An arginine projecting from a helix marks the site studied here, on a bacterial transcriptional activator domain-containing protein from Actinomycetes. The binder was an antibody Fv. No binding was measured: every structure and outcome described is a computed prediction.

Target sequence: MRHLAMSYARSGRTGDAEALFVRLLMLDPYDERVHRSRVRTLLRAGRHGEARRAFARWAHAMAEIDAPVPDAEMLPARALPPPL

Starting Fv: VH: DVQLQESGPSLVKPSQTLSLTCSVTGDSVRSSFWSWIRKFPGNRLEYMGYVLNSRFIYYNPSLKSRISITRDTSKNQYYLDLNSVTTEDTATYYCANDVKNYWGQGTLVTVSA VL: DIVLTQSPATLSVTPGNSVSLSCRASQSVSNYLHWYQQKSHESPRLLIKFASTLVSGIPSRFSGSGSGTDFTLSINSVETEDFGMYFCQQDDSDLITFGGGTKLEIK

Backbone model:
């Protein structure tokens, strides 16, 4: 499911990616990889209001499990695809 | 107990760059969206933009050619630079995190010859 | 761009009376509409978030309603400390904008 969500995000299908990210977070609300991917996807799409709300939800989820507050540096710009 | 405090000049000449600093205590500038908002004479508010990090920054399209918002995480500060100001840029400038509802007290900047 | 039109521009009221302030969006913003109060020489104060959610610490005489394009801030039994400016703000998608404001003043 996460792989499909990332594929939608890369193809500019932001709404379809968002729907899958929300479903993934229903299964594991504390999956930091999914939160980070969701926020990054919204930021790249220029959906600033949604990105701010998604980041706040990520921070709240980490606080519930006493994990460190999300660092904005954990949101690297999409620079390069991995080699492979 | 988060505090935001604006600092910078209260008077700027036309065509110059308006530069302000926001000092944040009680929270980290690395952890959220930190914004600049201004209030004009006549009580109109304008959302100027925010910084999340060096790659994710929002600027109001009306300001995009003139505005820069940056941060220094080692000082826990973030900054506003507004280029080529005119008297129409006279306003009270607020640093804020409107998502978390944190506001500075505001600083009046007058643009006058 | 999304324009928020607030009406009336000025509202004169006697303390104890109730009022409603309007915010109309040029296109749907769903429920991503927030209300602020700003008194003279103070920073904006968030009253209502997401159209109708009362912020902790805000008096219950404040309430918000609406969705889509038409939003209302209601103040039941206005008190003297309520006079000042009221702004709506939207942050639905790609723009973040404020309305022009309503001035609430003593009659």
């Amino acid at each position: 499911m996460r792989h499909l969500a990332m594929s939608y995000a890369r193809s500019g299908r932001t709404g379809d990616a968002e729907a899958l990210f929300v479903r993934l977070l229903m299964l594991d609300p504390y999956d930091e990889r999914v939160h980070r991917s969701r926020v990054r996807t919204l930021l790249r799409a220029g959906r600033h209001g949604e990105a701010r709300r998604a980041f706040a939800r990520w921070a709240h989820a980490m606080a519930e499990i006493d994990a460190p507050v999300p660092d904005a540096e954990m949101l690297p710009a999409r620079a390069l695809p991995p080699p492979l | 107990d988060v505090q935001l405090q604006e600092s910078g000049p209260s008077l700027v000449k036309p065509s110059q760059t308006l530069s302000l600093t926001c000092s944040v205590t009680g929270d980290s500038v690395r952890s959220s969206f930190w914004s600049w908002i201004r209030k004009f004479p006549g009580n109109r508010l304008e959302y100027m933009g925010y910084v999340l990090n060096s790659r994710f920054i929002y600027y109001n399209p009306s300001l995009k050619s003139r505005i820069s918002i940056t941060r220094d995480t080692s000082k826990n500060q973030y900054y506003l630079d507004l280029n080529s100001v005119t008297t129409e840029d006279t306003a009270t400038y607020y640093c804020a995190n409107d998502v978390k509802n944190y506001w500075g007290q505001g600083t009046l900047v007058t643009v006058s010859a | 761009d999304i324009v928020l039109t607030q009406s009336p521009a000025t509202l004169s009221v006697t303390p104890g009376n109730s009022v409603s302030l309007s915010c109309r969006a040029s296109q749907s913003v769903s429920n991503y509409l927030h209300w602020y109060q700003q008194k003279s020489h103070e920073s904006p104060r968030l009253l209502i978030k997401f159209a109708s959610t009362l912020v902790s610490g805000i008096p219950s005489r404040f309430s918000g309603s609406g969705s889509g394009t038409d939003f209302t801030l209601s103040i039941n039994s206005v008190e003297t400390e309520d006079f000042g400016m009221y702004f709506c703000q939207q942050d639905d998608s790609d723009l973040i904008t404020f309305g022009g404001g309503t001035k609430l003043e003593i009659k």

Heavy- and light-chain residues carry the prefixes H: and L:, and target residues carry none. Numbering is sequential along each chain and follows no antibody scheme. That arginine, Arg52, lay between a nonpolar patch (Leu43, Phe55, Leu75) and the polar His48 and Arg53, with acidic Asp71 and Glu73 further along the site. Each candidate was made from the current lead, initially the starting Fv, and compared with it.

## Candidate 1

With H:Phe33 to Met, H:Asp98 to Ala and L:Asp94 to Ser in place, the Fv was predicted to bind far worse. No reliable pose emerged. In the lead, H:Phe33 of CDR-H1 lay against Leu43, Arg52 and Phe55, H:Asp98 of CDR-H3 formed a salt bridge with Arg52, and L:Asp94 of CDR-L3 grazed Gly46 and His48. Losing both a ring and a countercharge beside Arg52 may have been responsible.

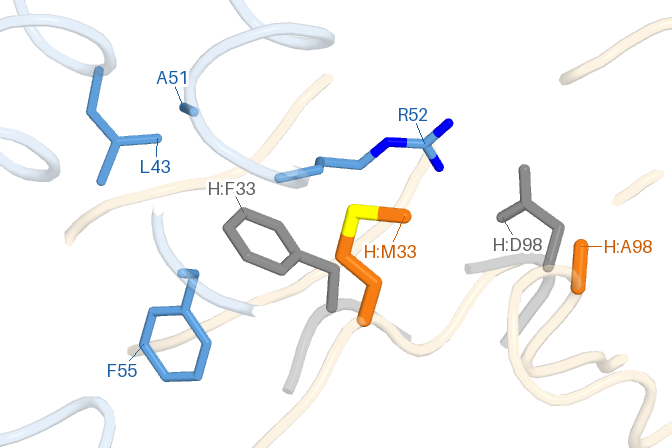
H:Phe33 to Met and H:Asp98 to Ala, overlaid on the lead's pose near Leu43, Arg52 and Phe55, with old side chains gray, new ones orange and target residues blue. Throughout, dashed lines are the polar contacts of just the one model drawn; the text counts only contacts that most of the models share.

## Candidate 2

The complex carrying H:Arg30 to Tyr, H:Leu52 to Val and H:Arg55 to Met was modelled as less tight than the lead's. Its geometry was uncertain. Tyrosine could not reproduce the salt bridge from H:Arg30 to Asp71, and the shorter valine may have fallen short of Leu43, Phe55 and Ala72, which H:Leu52 contacted from CDR-H2. H:Arg55 had rested on Ala77.

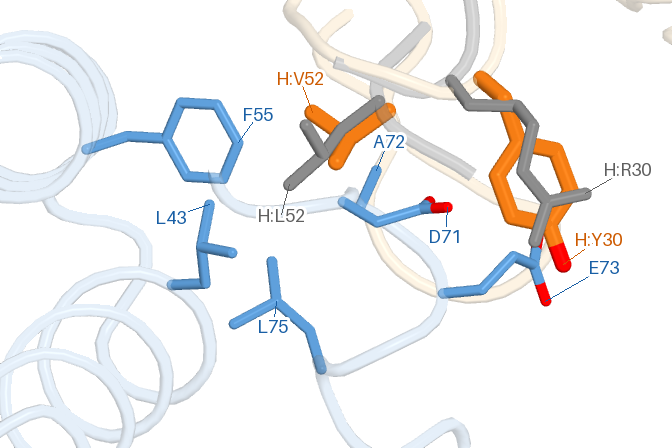
H:Arg30 to Tyr and H:Leu52 to Val near Phe55, Asp71 and Ala72.

## Candidate 3

For H:Ser32 to Glu, H:Phe33 to Leu and L:Asp94 to Pro, predicted binding was much lower. The Fv could not be placed with confidence. Leucine lacked the flat face that H:Phe33 offered Arg52 and Phe55, while glutamate put a charge where H:Ser32 had just reached the nonpolar Phe55. Proline may also have strained CDR-L3.

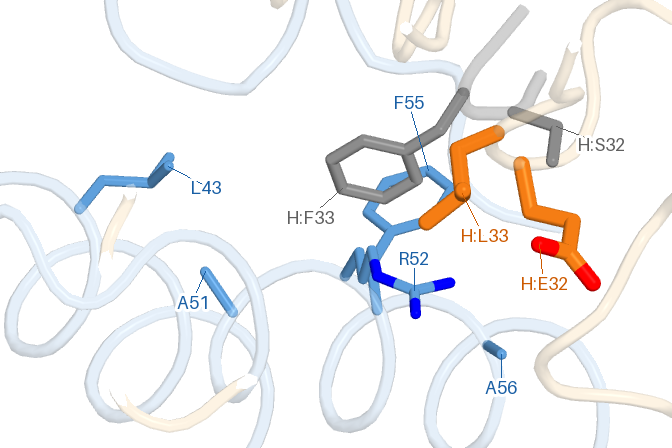
H:Phe33 to Leu and H:Ser32 to Glu near Leu43, Arg52 and Phe55.

## Candidate 4

With H:Phe56 to Leu and H:Tyr58 to Ser, the modelled interaction suffered greatly. No dependable pose was found. Both mutations removed rings from CDR-H2, where H:Phe56 had covered Leu43, Leu75 and Pro76 and H:Tyr58 had leaned on His48. The smaller side chains probably buried less surface.

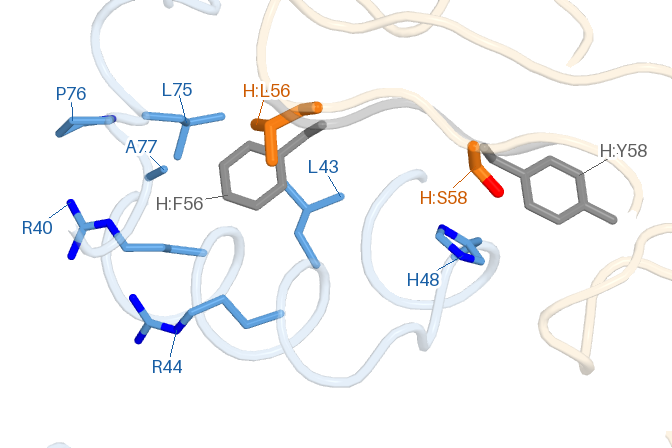
H:Phe56 to Leu and H:Tyr58 to Ser, overlaid on the lead's pose near Leu43, His48 and Leu75.

## Candidate 5

Given H:Phe33 to Leu and L:Asp94 to Gly, the Fv was expected to bind much more weakly. Its placement was unresolved. Because L:Asp94 made only marginal contact, losing the ring against Leu43, Arg52 and Phe55 was the likelier cause, although glycine could have loosened CDR-L3.

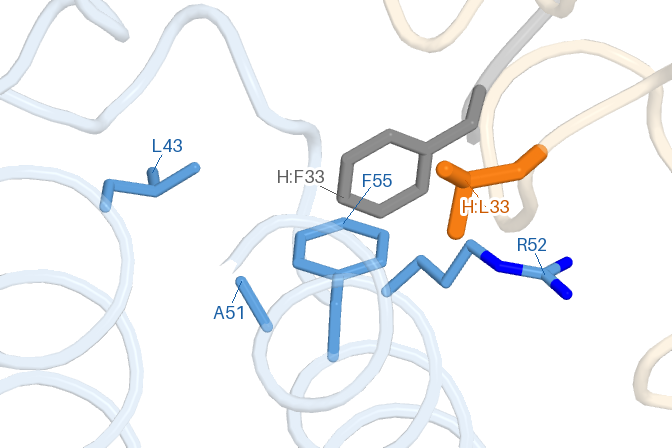
H:Phe33 to Leu near Leu43, Arg52 and Phe55.

## Candidate 6

The complex with H:Tyr58 to Ile and L:Phe50 to Tyr was computed to be far less tight. It lacked a trustworthy pose. Branched isoleucine replaced the ring beside His48, and tyrosine added a hydroxyl to the CDR-L2 ring that lay against Arg53. The old contacts did not readily explain so large a loss.

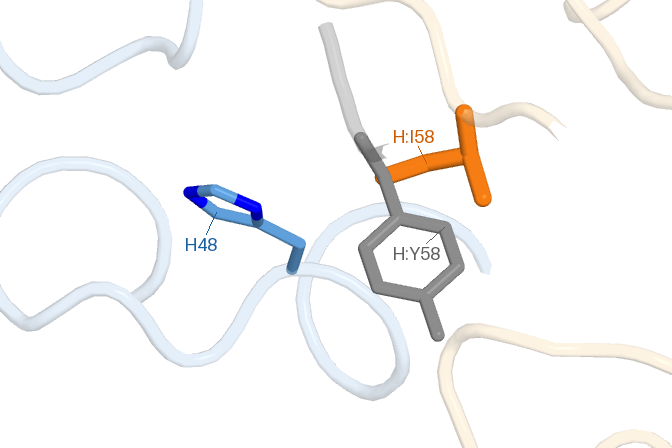
H:Tyr58 to Ile beside His48.

## Candidate 7

For H:Tyr50 to Gln and L:Asp91 to Gln, predicted binding was roughly steady. The pose, however, changed. H:Tyr50 had hydrogen-bonded to His48 and packed against it and Arg52, while L:Asp91 had formed salt bridges with Arg52 and Arg53. Now H:Gln50 hydrogen-bonded to His60, and L:Gln91 only brushed Arg57 and His60. The tie therefore did not show that the old contacts were dispensable in the original pose. The starting Fv remained the lead.

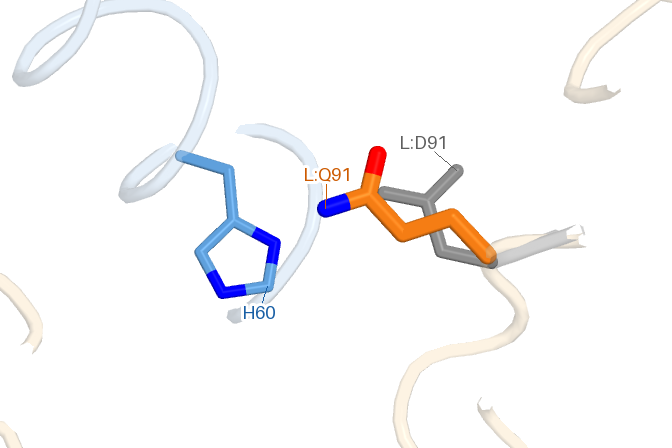
L:Asp91 to Gln near His60, with the earlier binder overlaid on the new pose.

## Candidate 8

With H:Leu52 to Phe, H:Asn53 to Gln and L:Tyr32 to His, the predicted interaction suffered. No pose was well defined. Phenylalanine may have crowded the space among Leu43, Phe55 and Ala72, and the longer glutamine may have missed the hydrogen bond H:Asn53 made to the Ala72 backbone. In CDR-L1, histidine offered Arg53 a smaller ring than L:Tyr32 had.

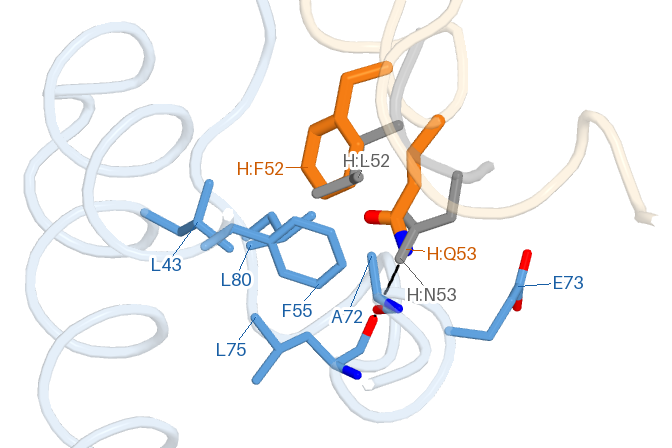
H:Leu52 to Phe and H:Asn53 to Gln near Leu43, Phe55 and Ala72.

## Candidate 9

With H:Phe56 to Leu and H:Tyr58 to Glu in place, the Fv was predicted to bind far worse. Its position was again uncertain. A different residue beside His48 gave the same result as in candidate 4. This pointed to the shared loss of the ring over Leu43 and Leu75, although both candidates also lacked H:Tyr58.

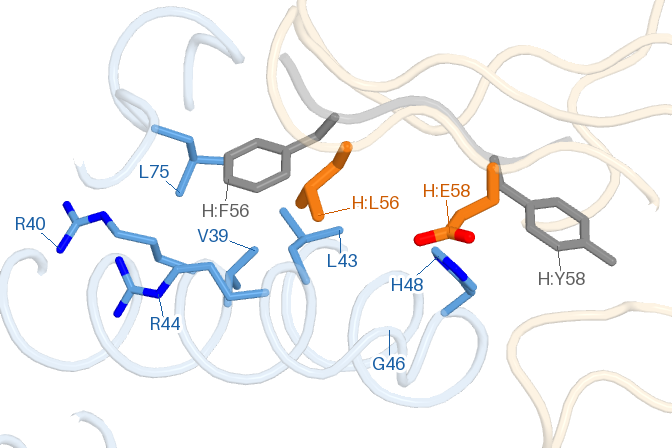
H:Phe56 to Leu and H:Tyr58 to Glu, overlaid on the lead's pose near Leu43, His48 and Leu75.

## Candidate 10

The complex bearing H:Arg30 to Asp, H:Tyr50 to Arg and L:Tyr32 to Asp was modelled as much less tight. No convincing arrangement emerged. Charge repulsion was a plausible cause, since in the lead's pose H:Asp30 would face Asp71 and H:Arg50 would approach Arg52. L:Asp32 suited the charge of Arg53 but gave up the ring packed against it.

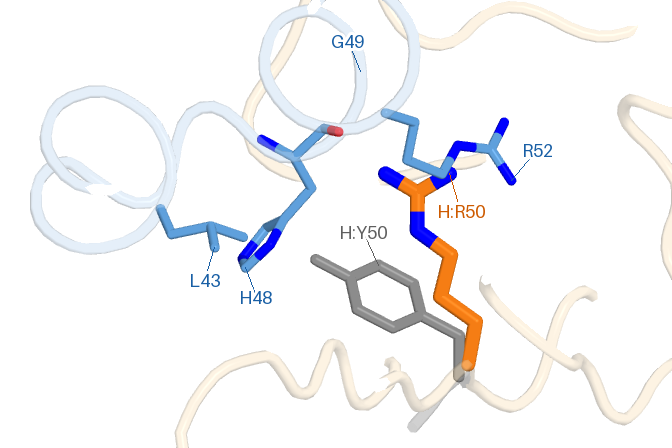
H:Tyr50 to Arg, overlaid on the lead's pose near His48 and Arg52.

## Candidate 11

For H:Phe56 to Tyr and L:Asp92 to Tyr, predicted binding was much higher. H:Tyr56 kept a ring on Leu43 and Leu75 but left Pro76. L:Tyr92 made no persistent contact, whereas the backbone of L:Asp92 had hydrogen-bonded to Arg53.

Nearby, L:Tyr32 gained packing against Gly49 and Glu50, and the L:Asp91 backbone exchanged its bond to Arg53 for one to the Gly49 backbone. H:Tyr50 lost its packing on Arg52, and H:Leu52 left Leu43. The mutated residues' own contacts did not explain the gain, which may have come from a resettling of the light chain. Both mutations passed into the new lead.

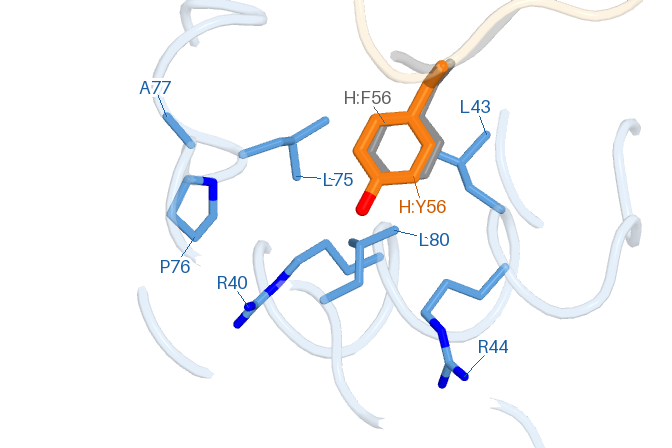
H:Phe56 to Tyr near Leu43, Leu75 and Pro76.

## Candidate 12

With H:Tyr56 to Phe, H:Val99 to Leu and H:Asn101 to Tyr, the modelled interaction benefited greatly. The restored H:Phe56 contacted Arg44 as well as Leu43 and Leu75. In CDR-H3, the longer H:Leu99 kept valine's contact with Arg52 and extended to Phe55, plausibly covering more nonpolar surface. Position H:101 had no lasting target contact before or after.

L:Tyr92 now lay against Arg53 and bonded to it through its backbone, while the L:Asp91 backbone bonded to Arg52. Arg52 lost its hydrogen bond with H:Tyr47 and its salt bridge with H:Asp98, so neither appeared essential here, and H:Arg55 left Ala77. No single mutation could be credited, and this candidate became the current lead.

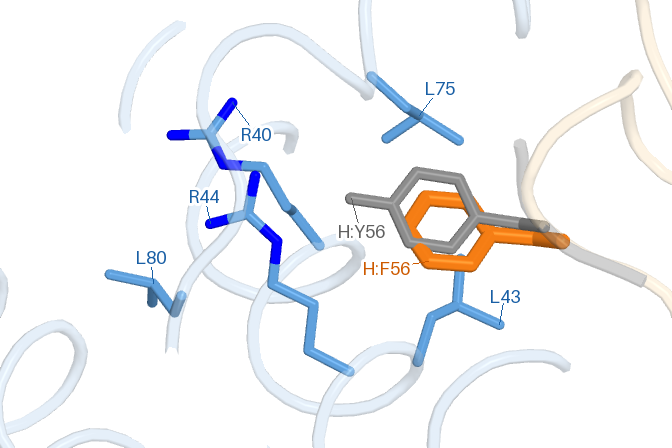
H:Tyr56 to Phe near Leu43, Arg44 and Leu75.

## Candidate 13

Given H:Ser31 to Thr, L:Ser30 to Gly and L:Asp94 to Ser, the Fv was expected to bind about as well as the lead. L:Asp94 had by now come to hydrogen-bond with the His48 and Gly49 backbone. Serine bonded to the Gly46 and His48 backbone instead and added a bond from its own backbone to Arg52, suggesting that either small polar residue sufficed. H:Thr31 settled on Val69, H:Leu52 left Phe55, and position L:30 stayed clear of the target. The mutations were not retained.

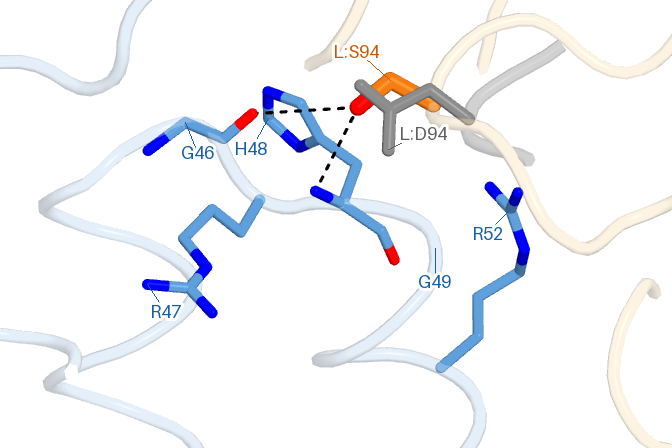
L:Asp94 to Ser near Gly46, His48, Gly49 and Arg52.

## Candidate 14

The complex with H:Tyr50 to Trp and H:Leu99 to Met was computed to be less tight than the lead's. Tryptophan reached Leu43 and still packed against His48, but lost tyrosine's hydrogen bond to that histidine. Methionine stayed on Arg52 and shifted from Phe55 to Ala56. Either loss may have outweighed the new contacts, which included H:Arg55 returning to Ala77.

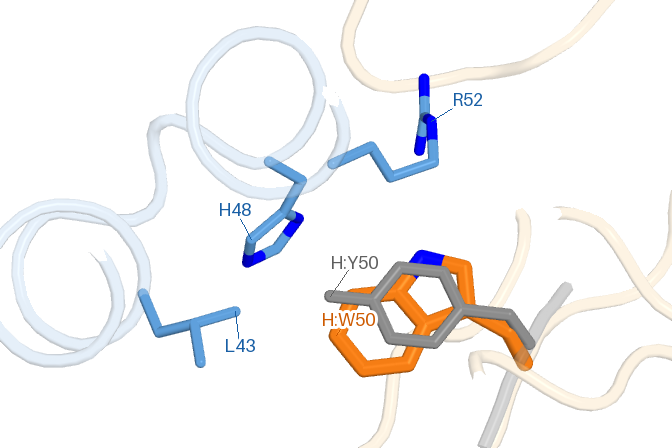
H:Tyr50 to Trp near Leu43, His48 and Arg52.

## Candidate 15

For H:Leu99 to Ile, L:Tyr92 to Asn and L:Asp94 to Ser, predicted binding was essentially unchanged. Isoleucine, unlike methionine, held Phe55 along with Arg52 while reaching Ala56. L:Asn92 lost the packing against Arg53 but kept the backbone hydrogen bond, which required no ring. L:Ser94 behaved as in candidate 13. Small gains and losses may have cancelled, and the lead stood.

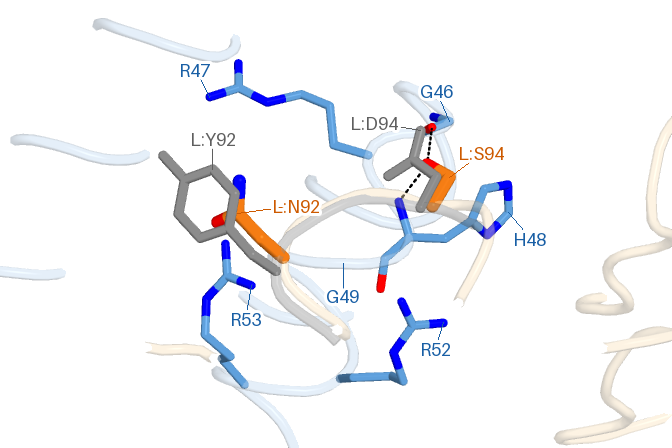
L:Asp94 to Ser and L:Tyr92 to Asn near His48, Arg52 and Arg53.

## Candidate 16

With H:Leu52 to Asp, L:Tyr32 to Asp and L:Tyr92 to Asp, the predicted interaction suffered severely. No credible pose remained. H:Asp52 put a charge where leucine had met Phe55, Ala72 and Leu75, probably at a high cost in desolvation. The light-chain mutations removed both tyrosines packed against Arg53, and any added attraction to that arginine did not compensate for the combined changes.

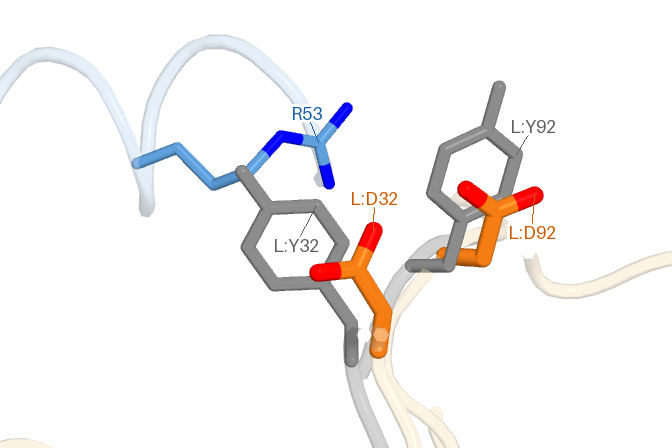
L:Tyr92 to Asp and L:Tyr32 to Asp, overlaid on the lead's pose beside Arg53.

## Candidate 17

With H:Arg55 to Tyr, H:Tyr58 to Ser and L:Asp94 to Glu in place, the Fv was predicted to bind worse. H:Tyr55 removed a positive charge near Arg44 and rested on Pro76 and Ala77, both seemingly favorable changes. However, the longer L:Glu94 lost the hydrogen bonds to the His48 and Gly49 backbone, and H:Ser58 still met His48 but with a much smaller side chain. L:Tyr92 also ceased packing against Arg53. A weaker hold around His48 may have explained the decline.

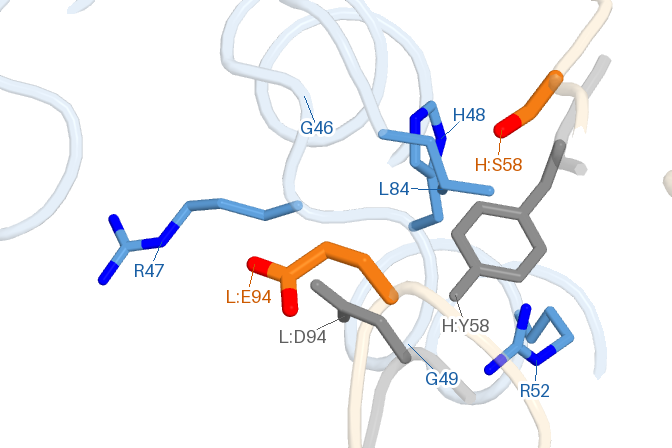
L:Asp94 to Glu and H:Tyr58 to Ser near His48, Gly49 and Arg52.

## The resulting design

Candidate 12 was the best design overall, with a confidently modelled interface and predicted binding far above that of the starting Fv. It differed from the start by L:Asp92 to Tyr, H:Val99 to Leu and H:Asn101 to Tyr.

Final Fv: VH: DVQLQESGPSLVKPSQTLSLTCSVTGDSVRSSFWSWIRKFPGNRLEYMGYVLNSRFIYYNPSLKSRISITRDTSKNQYYLDLNSVTTEDTATYYCANDLKYYWGQGTLVTVSA VL: DIVLTQSPATLSVTPGNSVSLSCRASQSVSNYLHWYQQKSHESPRLLIKFASTLVSGIPSRFSGSGSGTDFTLSINSVETEDFGMYFCQQDYSDLITFGGGTKLEIK

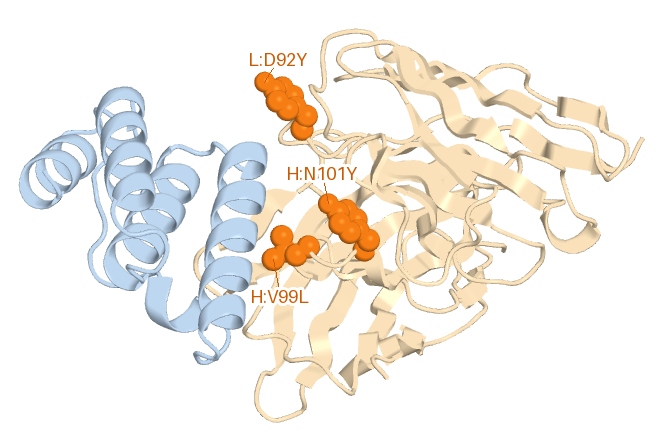
The whole final complex, with the target pale blue, the binder pale orange and side chains that differ from the start as orange spheres.

## What the target favored

Because mutations were always combined, preferences at single positions remained inferences. Over Leu43, Arg52, Phe55 and Leu75, the predictions favored phenylalanine at H:33, an aromatic ring at H:56, leucine at H:52, and leucine or isoleucine at H:99. Around His48, they favored tyrosines at H:50 and H:58 and a short hydrogen-bonding residue, aspartate or serine, at L:94.

In the best design, Arg52 and Arg53 were held by packing and CDR-L3 backbone hydrogen bonds, without salt bridges. Tyrosines at L:32 and L:92 lay against Arg53, although asparagine was tolerated at L:92. Charge pairing persisted at the acidic edge, where H:Arg30 met Asp71 and the framework residue H:Arg71 met Glu73, while H:Asn53 bonded to the Ala72 backbone.

The predictions argued against replacing the rings at H:33 or H:56 with nonaromatic side chains, putting charge into the nonpolar patch, placing like charges opposite Asp71 or Arg52, and trading the ring at L:32 for an acid merely because an arginine lay nearby.